# Substitutions in an antibody Fv modelled against a LysR family regulator

The starting design is an antibody Fv that sits across helices and adjoining loops of its target, a LysR family transcriptional regulator from Actinomycetes. All structures and outcomes here are computed predictions, with no binding measured.

Target: MELQQLRYAVAIAEEQSFTRAAERCFVVQSALSRQIKSLEGELGVRLFARTSRKVEATPAGEAFVEQARLCLRAAERAKVAAAAAHGEIRGSLTIGVDC

Starting design: VH: DVQLQESGPSLVKPSQTLSLTCSVTGDSITSKAWSWIRKFPGNRLEYMGYVSRSGSTLYNPSLKSRISITRDTSKNQYYLDLNSVTTEDTATYYCANYLLNYWGQGTLVTVSA VL: DIVLTQSPATLSVTPGNSVSLSCRASQSIETFLHWYQQKSHESPRLLIKAASQRMSGIPSRFSGSGSGTDFTLSINSVETEDFGMYFCQQSEDELFTFGGGTKLEIK

Folding the sequences together gives this model.
């Protein structure tokens, strides 16, 4: 399971369209669809309904996307924490030293 | 640990409404989707439908005009209502989560005049 | 609806021997096929999800295989606690369906 697959799942849920999700993520729709199928196979459950022209999340999809958002936010917070630690080191140590 | 327990009448007369309750402990009812399944005499299982985390439902088309699945988040319970029952609705009724890895013990409901 | 056909309907086995149970789908369900055990007076127990993924706490003598339309549950060296009903279930479509079951009984 990869962070990019989580981004795709969240985009599909928000756009309710594989095509618009792919546009938002700067990939072709077939590549995004393959990654979602791979994710569904790994999880053993469909995340999105296949019989609707309007894409809808299944109950498993709704639960997954909620946790996927938290996971993606945690990844972004890790990047911010690293930048803040660098900034704190720079702010507290840089008066005589270039960090 | 999630636990589910069915409750309701064991005998219902034809043409009446079968009403069952599933009490959920160990989890909030709004955190998952929840299902009803029944097993007929002769060991045939039928998926009846679910209520999602948002409150939307999916029903088996064979039951669509007779079935209602609802929930009460303040009691942490969800419900099955099956209208206009016949003897063919005699079955053991189970509540379960959507992924069908947590099941209640089941309750036998007999429909008989 | 996706029809799941289980065979045989009844399988008689002496403890210690191995068996295979079949589930066939009316259309491809990829790997969205799950296996359940149900003993007398108990609720169903999920054994295998996604054709081959054994659930935590399930003995290693249980294994699943297959994809598409043909699936198998194998039980190596059957124990007396294994007797009961076995069901397959598909989740490829949101209207979940079950197979008719296989009764595993002592020979």
């Amino acid at each position: 399971m990869e962070l990019q697959q989580l981004r795709y799942a969240v985009a599909i849920a928000e756009e309710q369209s594989f095509t618009r999700a792919a546009e938002r993520c700067f990939v072709v729709q077939s590549a995004l669809s393959r990654q979602i199928k791979s994710l569904e196979g790994e999880l053993g459950v469909r995340l999105f309904a296949r019989t609707s022209r309007k894409v809808e999340a299944t109950p498993a999809g709704e639960a997954f996307v909620e946790q996927a958002r938290l996971c993606l936010r945690a990844a972004e917070r890790a990047k911010v924490a690293a930048a803040a630690a660098h900034g704190e080191i720079r702010g507290s140590l840089t008066i005589g030293v270039d960090c | 640990d999630v636990q589910l327990q069915e409750s309701g009448p064991s005998l219902v007369k034809p043409s009446q409404t079968l009403s069952l309750t599933c009490s959920v402990t160990g989890d909030s009812i709004t955190s998952k989707a929840w299902s009803w399944i029944r097993k007929f005499p002769g060991n045939r299982l039928e998926y009846m439908g679910y209520v999602s985390r948002s409150g939307s439902t999916l029903y088996n088309p064979s039951l669509k005009s007779r079935i209602s699945i609802t929930r009460d988040t303040s009691k942490n319970q969800y419900y099955l209502d099956l209208n206009s029952v016949t003897t063919e609705d005699t079955a053991t009724y189970y509540c379960a989560n959507y992924l069908l890895n947590y099941w209640g013990q089941g309750t036998l409901v007999t429909v008989s005049a | 609806d996706i029809v799941l056909t289980q065979s045989p309907a009844t399988l008689s086995v002496t403890p210690g021997n191995s068996v295979s149970l079949s589930c066939r789908a009316s259309q491809s369900i990829e790997t969205f096929l799950h296996w359940y055990q149900q003993k007398s007076h108990e609720s169903p127990r999920l054994l295998i999800k996604a054709a081959s993924q054994r659930m935590s706490g399930i003995p290693s003598r249980f294994s699943g295989s297959g994809s598409g339309t043909d699936f198998t549950l194998s039980i190596n060296s059957v124990e007396t606690e294994d007797f009961g009903m076995y069901f397959c279930q598909q989740s490829e479509d949101e209207l979940f369906t079950f197979g008719g079951g296989t009764k595993l009984e002592i020979k």

Binder residues are marked HC (heavy chain) or LC (light chain), and unmarked residues belong to the target. Numbering is sequential along each chain.

HC Ala33, HC Tyr50 and HC Tyr98 gather around target Pro59, while HC Arg53 reaches Glu62, Ala63 and Glu66. LC Phe32 covers the loop from Gly44 to Arg46, and LC Glu30 and LC Glu92 form salt bridges with Arg46. LC Gln53 hydrogen-bonds to the Glu42 backbone, and LC Glu94 rests against Thr58.

1. LC serine 91, which grazes Gly44 and Arg46 from CDR-L3, is changed to aspartate. The predicted effect is a large reduction in binding, so the starting design remains the incumbent. The variant cannot be placed reliably on the target. One possible cause is the cost of burying a negative charge beside the loop backbone.

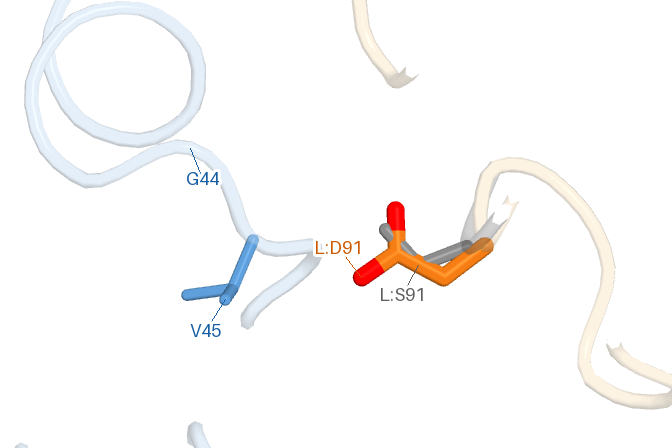
LC serine 91 (gray) to aspartate (orange), with target Gly44 and Val45 in blue. Only one of the repeated predictions is pictured each time, with dashes for its possible hydrogen bonds; the discussion ignores those that don't recur across predictions.

2. HC tyrosine 98, which lies against Pro59 and Ala60 from CDR-H3, is changed to arginine. This sequence is predicted to bind far more loosely than the incumbent. No dependable complex emerges, but a flexible, charged side chain is probably a poor replacement for a ring on this nonpolar patch.

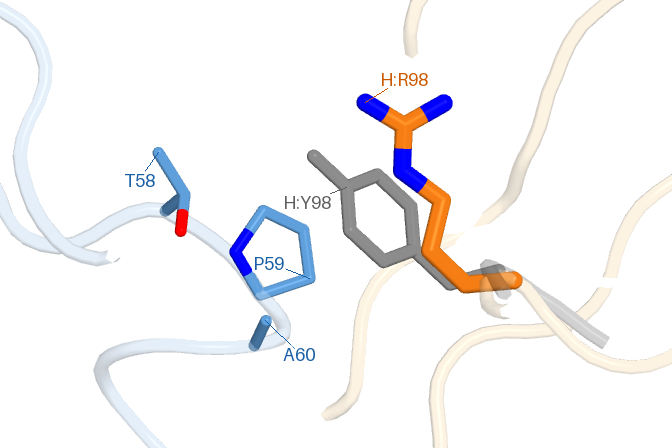
HC tyrosine 98 to arginine, with target Thr58, Pro59 and Ala60.

3. HC alanine 33, a CDR-H1 residue touching Pro59, is changed to methionine. Predicted affinity comes out far behind the incumbent's. The binding arrangement becomes uncertain, possibly because the space beside the proline fits a methyl group but not a long side chain.

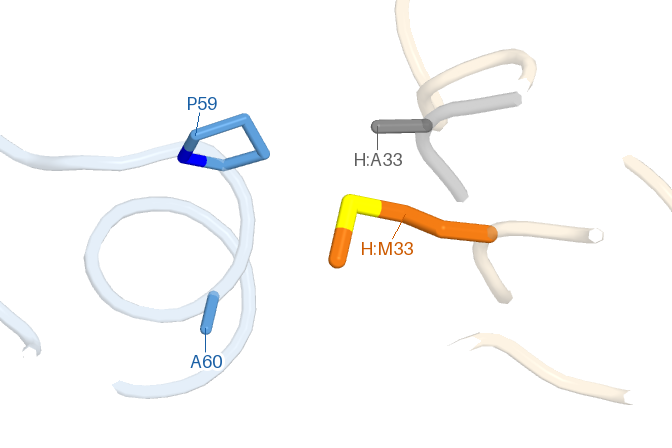
HC alanine 33 to methionine, with target Pro59 and Ala60.

4. LC glutamate 94, resting against Thr58 from CDR-L3, is changed to glutamine. With this substitution, the binder is predicted to hold the target more tightly, and the variant becomes the incumbent. Glutamine keeps the same contact, so the contacts do not explain the gain. A neutral amide may be easier to shield from water than a carboxylate lacking a salt bridge.

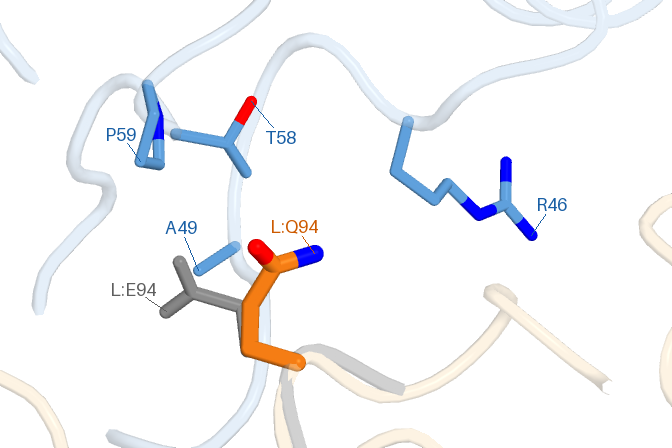
LC glutamate 94 to glutamine, with target Arg46, Ala49, Thr58 and Pro59.

5. LC phenylalanine 32, which covers Glu40, Gly44, Val45 and Arg46 from CDR-L1, is changed to threonine. In its presence, modelled binding appears diminished, and the incumbent stands. Threonine reaches only Gly44, suggesting that it is too short to cover the loop.

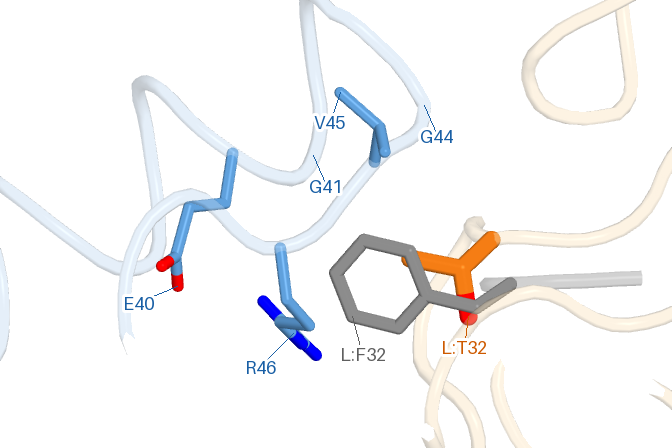
LC phenylalanine 32 to threonine, with target Glu40, Gly41 and Gly44 to Arg46.

6. LC phenylalanine 32, still covering Glu40 and the loop, is changed to leucine. The predicted effect is to improve binding, and the substitution is carried forward. Leucine gives up Glu40 but keeps Gly44, Val45 and Arg46, while LC Glu30 gains a salt bridge with Lys37. A somewhat smaller hydrophobic side chain may let CDR-L1 settle more closely without uncovering the loop.

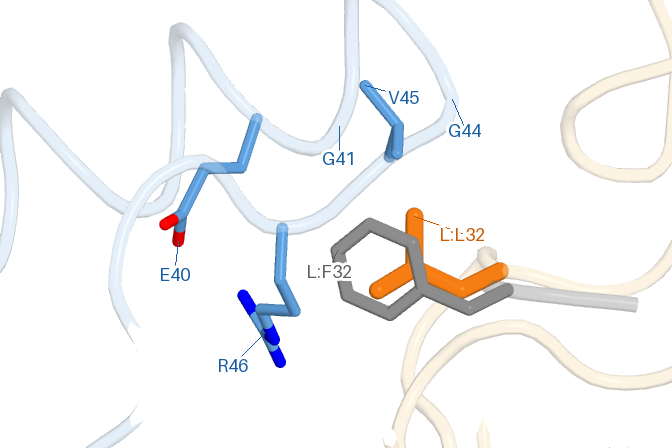
LC phenylalanine 32 to leucine, with target Glu40, Gly41 and Gly44 to Arg46.

7. LC serine 91, which in the incumbent now hydrogen-bonds to the Gly44 backbone, is changed to asparagine. This sequence is predicted to bind more tightly and becomes the incumbent. Asparagine bonds to the same backbone, perhaps with better reach or geometry. Its amide can donate a hydrogen bond, unlike the similarly sized aspartate, although that substitution was made in an earlier background.

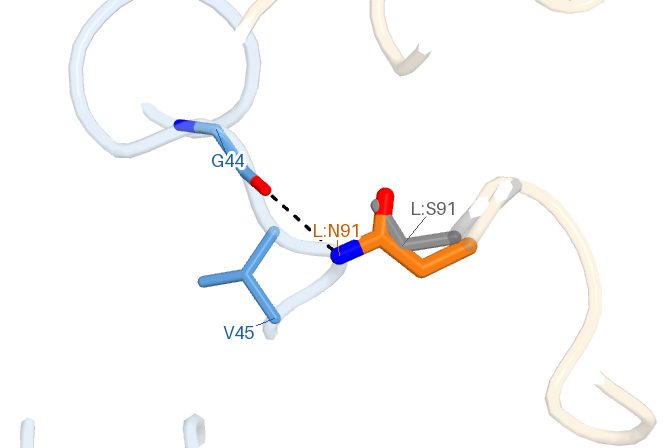
LC serine 91 to asparagine, with target Gly44 and Val45.

8. LC glutamate 30, salt-bridged to Lys37 and Arg46 from CDR-L1, is changed to tryptophan. Computed affinity comes out about even with the incumbent's, and glutamate stays. Tryptophan leans against Lys37, and LC Glu92 gains a backbone hydrogen bond with Arg46. These contacts may offset the lost salt bridges.

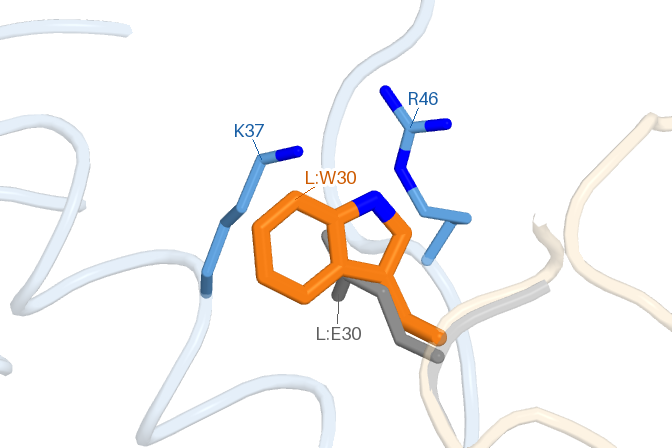
LC glutamate 30 to tryptophan, with target Lys37 and Arg46.

9. LC leucine 32, lying across Gly44, Val45 and Arg46, is changed to serine. With serine, the binder is predicted to hold the target less tightly, so leucine is retained. Serine only brushes Arg46, though HC Arg53 regains contact with Ala63. As with threonine, a small polar side chain probably leaves too much of the loop uncovered.

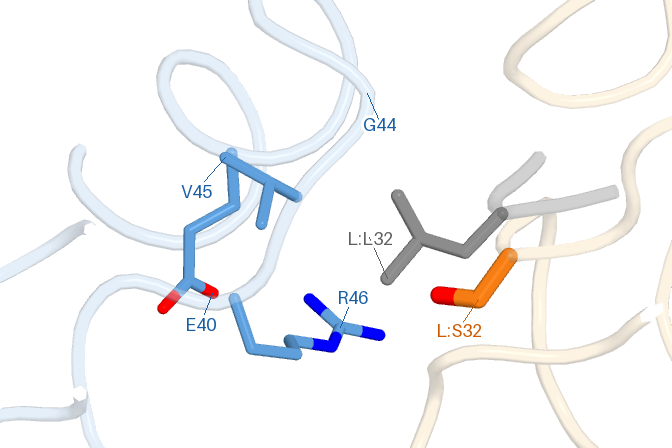
LC leucine 32 to serine, with target Glu40 and Gly44 to Arg46.

10. HC arginine 53, salt-bridged to Glu66 from CDR-H2, is changed to serine. Modelled binding appears largely unaffected, and the incumbent is kept. Serine loses the bridge and makes only faint contact with Glu62. The ion pair may contribute little because water competes for both charges.

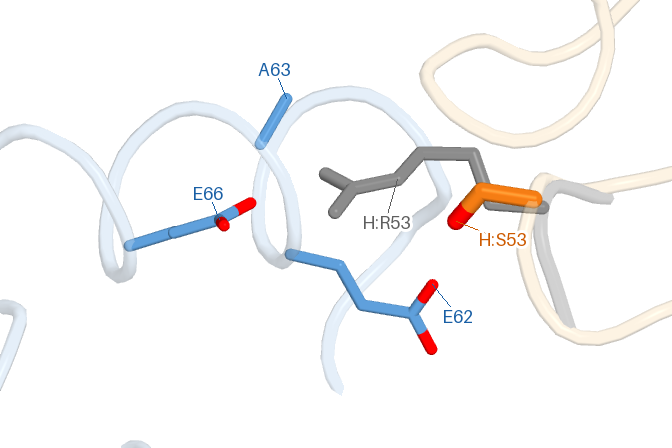
HC arginine 53 to serine, with target Glu62, Ala63 and Glu66.

11. LC glutamate 92, salt-bridged to Arg46 from CDR-L3, is changed to glutamine. This does essentially nothing to predicted binding and is not adopted. Glutamine hydrogen-bonds to Arg46, suggesting that a neutral polar partner suffices here.

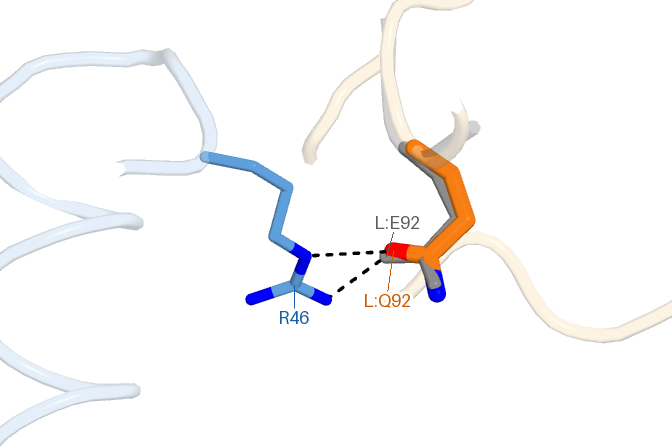
LC glutamate 92 to glutamine, with target Arg46.

12. HC tyrosine 98, set against Pro59 and Ala60, is changed to phenylalanine. This sequence is expected to bind more loosely than the incumbent and is set aside. The ring touches the same residues, leaving the loss unexplained by contacts. The missing hydroxyl may help orient the ring or satisfy nearby polar groups.

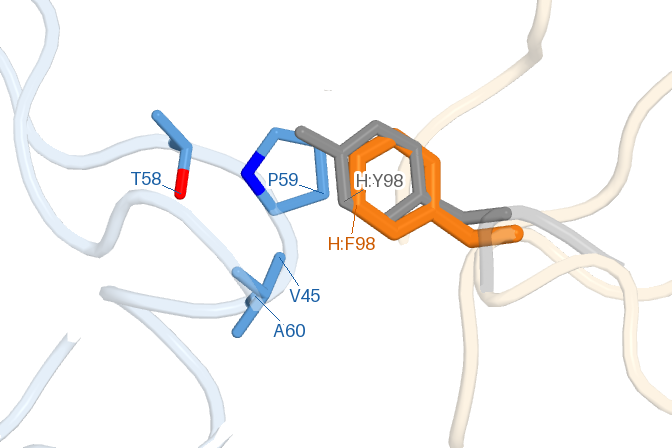
HC tyrosine 98 to phenylalanine, with target Val45 and Thr58 to Ala60.

13. HC tyrosine 98, with the same contacts, is again changed to arginine, now alongside the retained LC substitutions. Predicted affinity comes out far behind the incumbent's, and tyrosine stays. Arginine skims Pro59 and loses Ala60. Added contacts of HC Arg53 with Ala63 and LC Glu92 with Arg46 apparently cannot replace the tyrosine's fit.

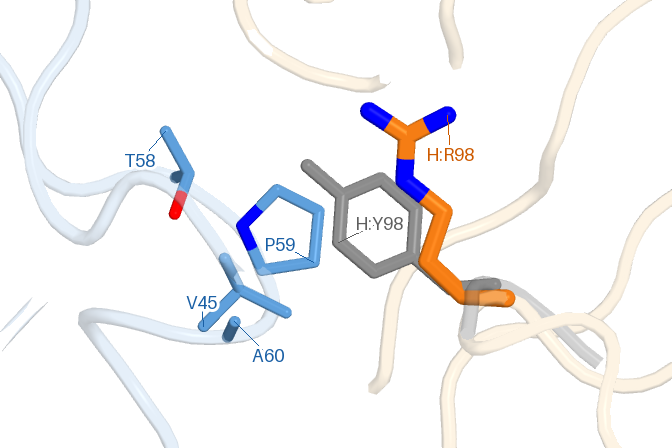
HC tyrosine 98 to arginine, with target Val45 and Thr58 to Ala60.

14. LC glutamate 30, paired with Lys37 and Arg46, is changed to aspartate. With aspartate, the binder is predicted to hold the target about as tightly, and the incumbent stands. The shorter acid keeps the Arg46 bridge but loses Lys37. Together with the tryptophan variant, this suggests a tolerant position where neither bridge is essential.

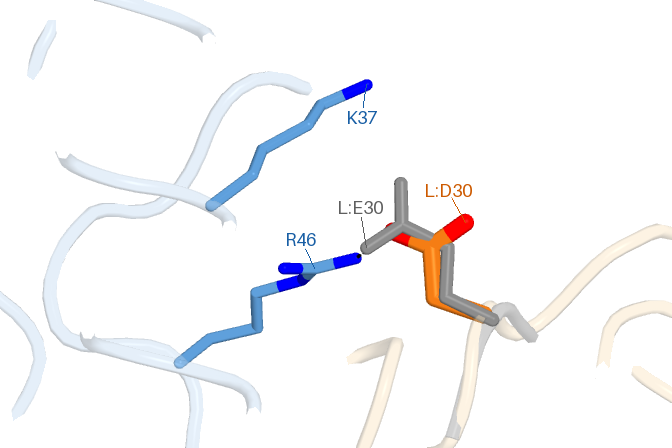
LC glutamate 30 to aspartate, with target Lys37 and Arg46.

15. LC leucine 32, covering Gly44 to Arg46, is changed to tryptophan. In its presence, modelled binding appears greatly diminished, and leucine stays. The Fv has no trustworthy placement on the target. The indole is plausibly too bulky for a site that accommodates phenylalanine and prefers leucine.

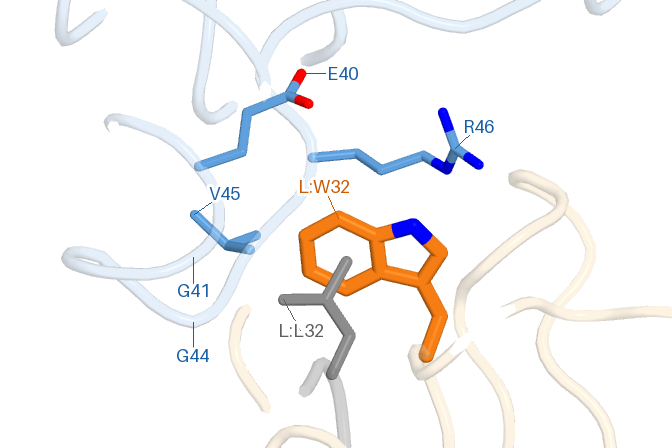
LC leucine 32 to tryptophan, with target Glu40, Gly41 and Gly44 to Arg46.

The best design overall is variant 7, which combines LC glutamate 94 to glutamine, LC phenylalanine 32 to leucine and LC serine 91 to asparagine. Its predicted binding is far better than the starting design's, and its interface is modelled with confidence.

Final design: VH: DVQLQESGPSLVKPSQTLSLTCSVTGDSITSKAWSWIRKFPGNRLEYMGYVSRSGSTLYNPSLKSRISITRDTSKNQYYLDLNSVTTEDTATYYCANYLLNYWGQGTLVTVSA VL: DIVLTQSPATLSVTPGNSVSLSCRASQSIETLLHWYQQKSHESPRLLIKAASQRMSGIPSRFSGSGSGTDFTLSINSVETEDFGMYFCQQNEDQLFTFGGGTKLEIK

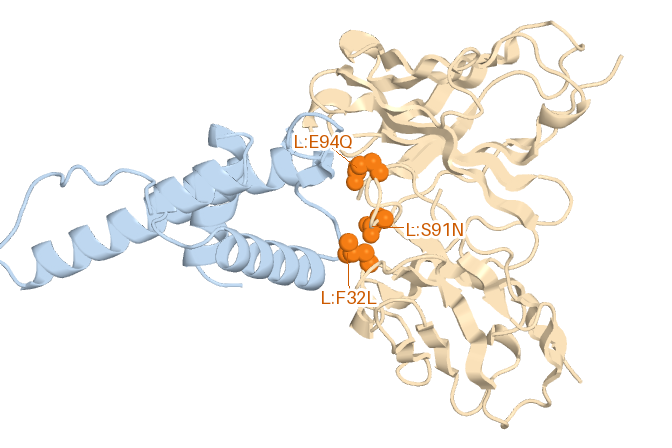
The final complex, with the target pale blue, the binder pale orange and the substituted side chains as orange spheres.

The predictions favor a close fit at two patches of this target. On the loop from Gly44 to Arg46, they favor a medium-sized hydrophobic residue at LC 32 and a neutral hydrogen-bonding side chain at LC 91, with leucine and asparagine the best of those tried. LC His34 and HC Leu99 also touch this loop in the final design, and LC Gln53 bonds to the nearby Gly41 and Glu42 backbone, but these positions are untested. Around Thr58 to Ala60, the predictions favor tyrosine at HC 98, a small residue at HC 33 and a neutral amide at LC 94, alongside the untested HC Tyr50.

The salt-bridging positions LC 30, LC 92 and HC 53 appear more forgiving, at least when changed singly. The predictions disfavor aspartate at LC 91, small polar or very bulky residues at LC 32, a long side chain at HC 33, and loss of either the ring or the hydroxyl at HC 98.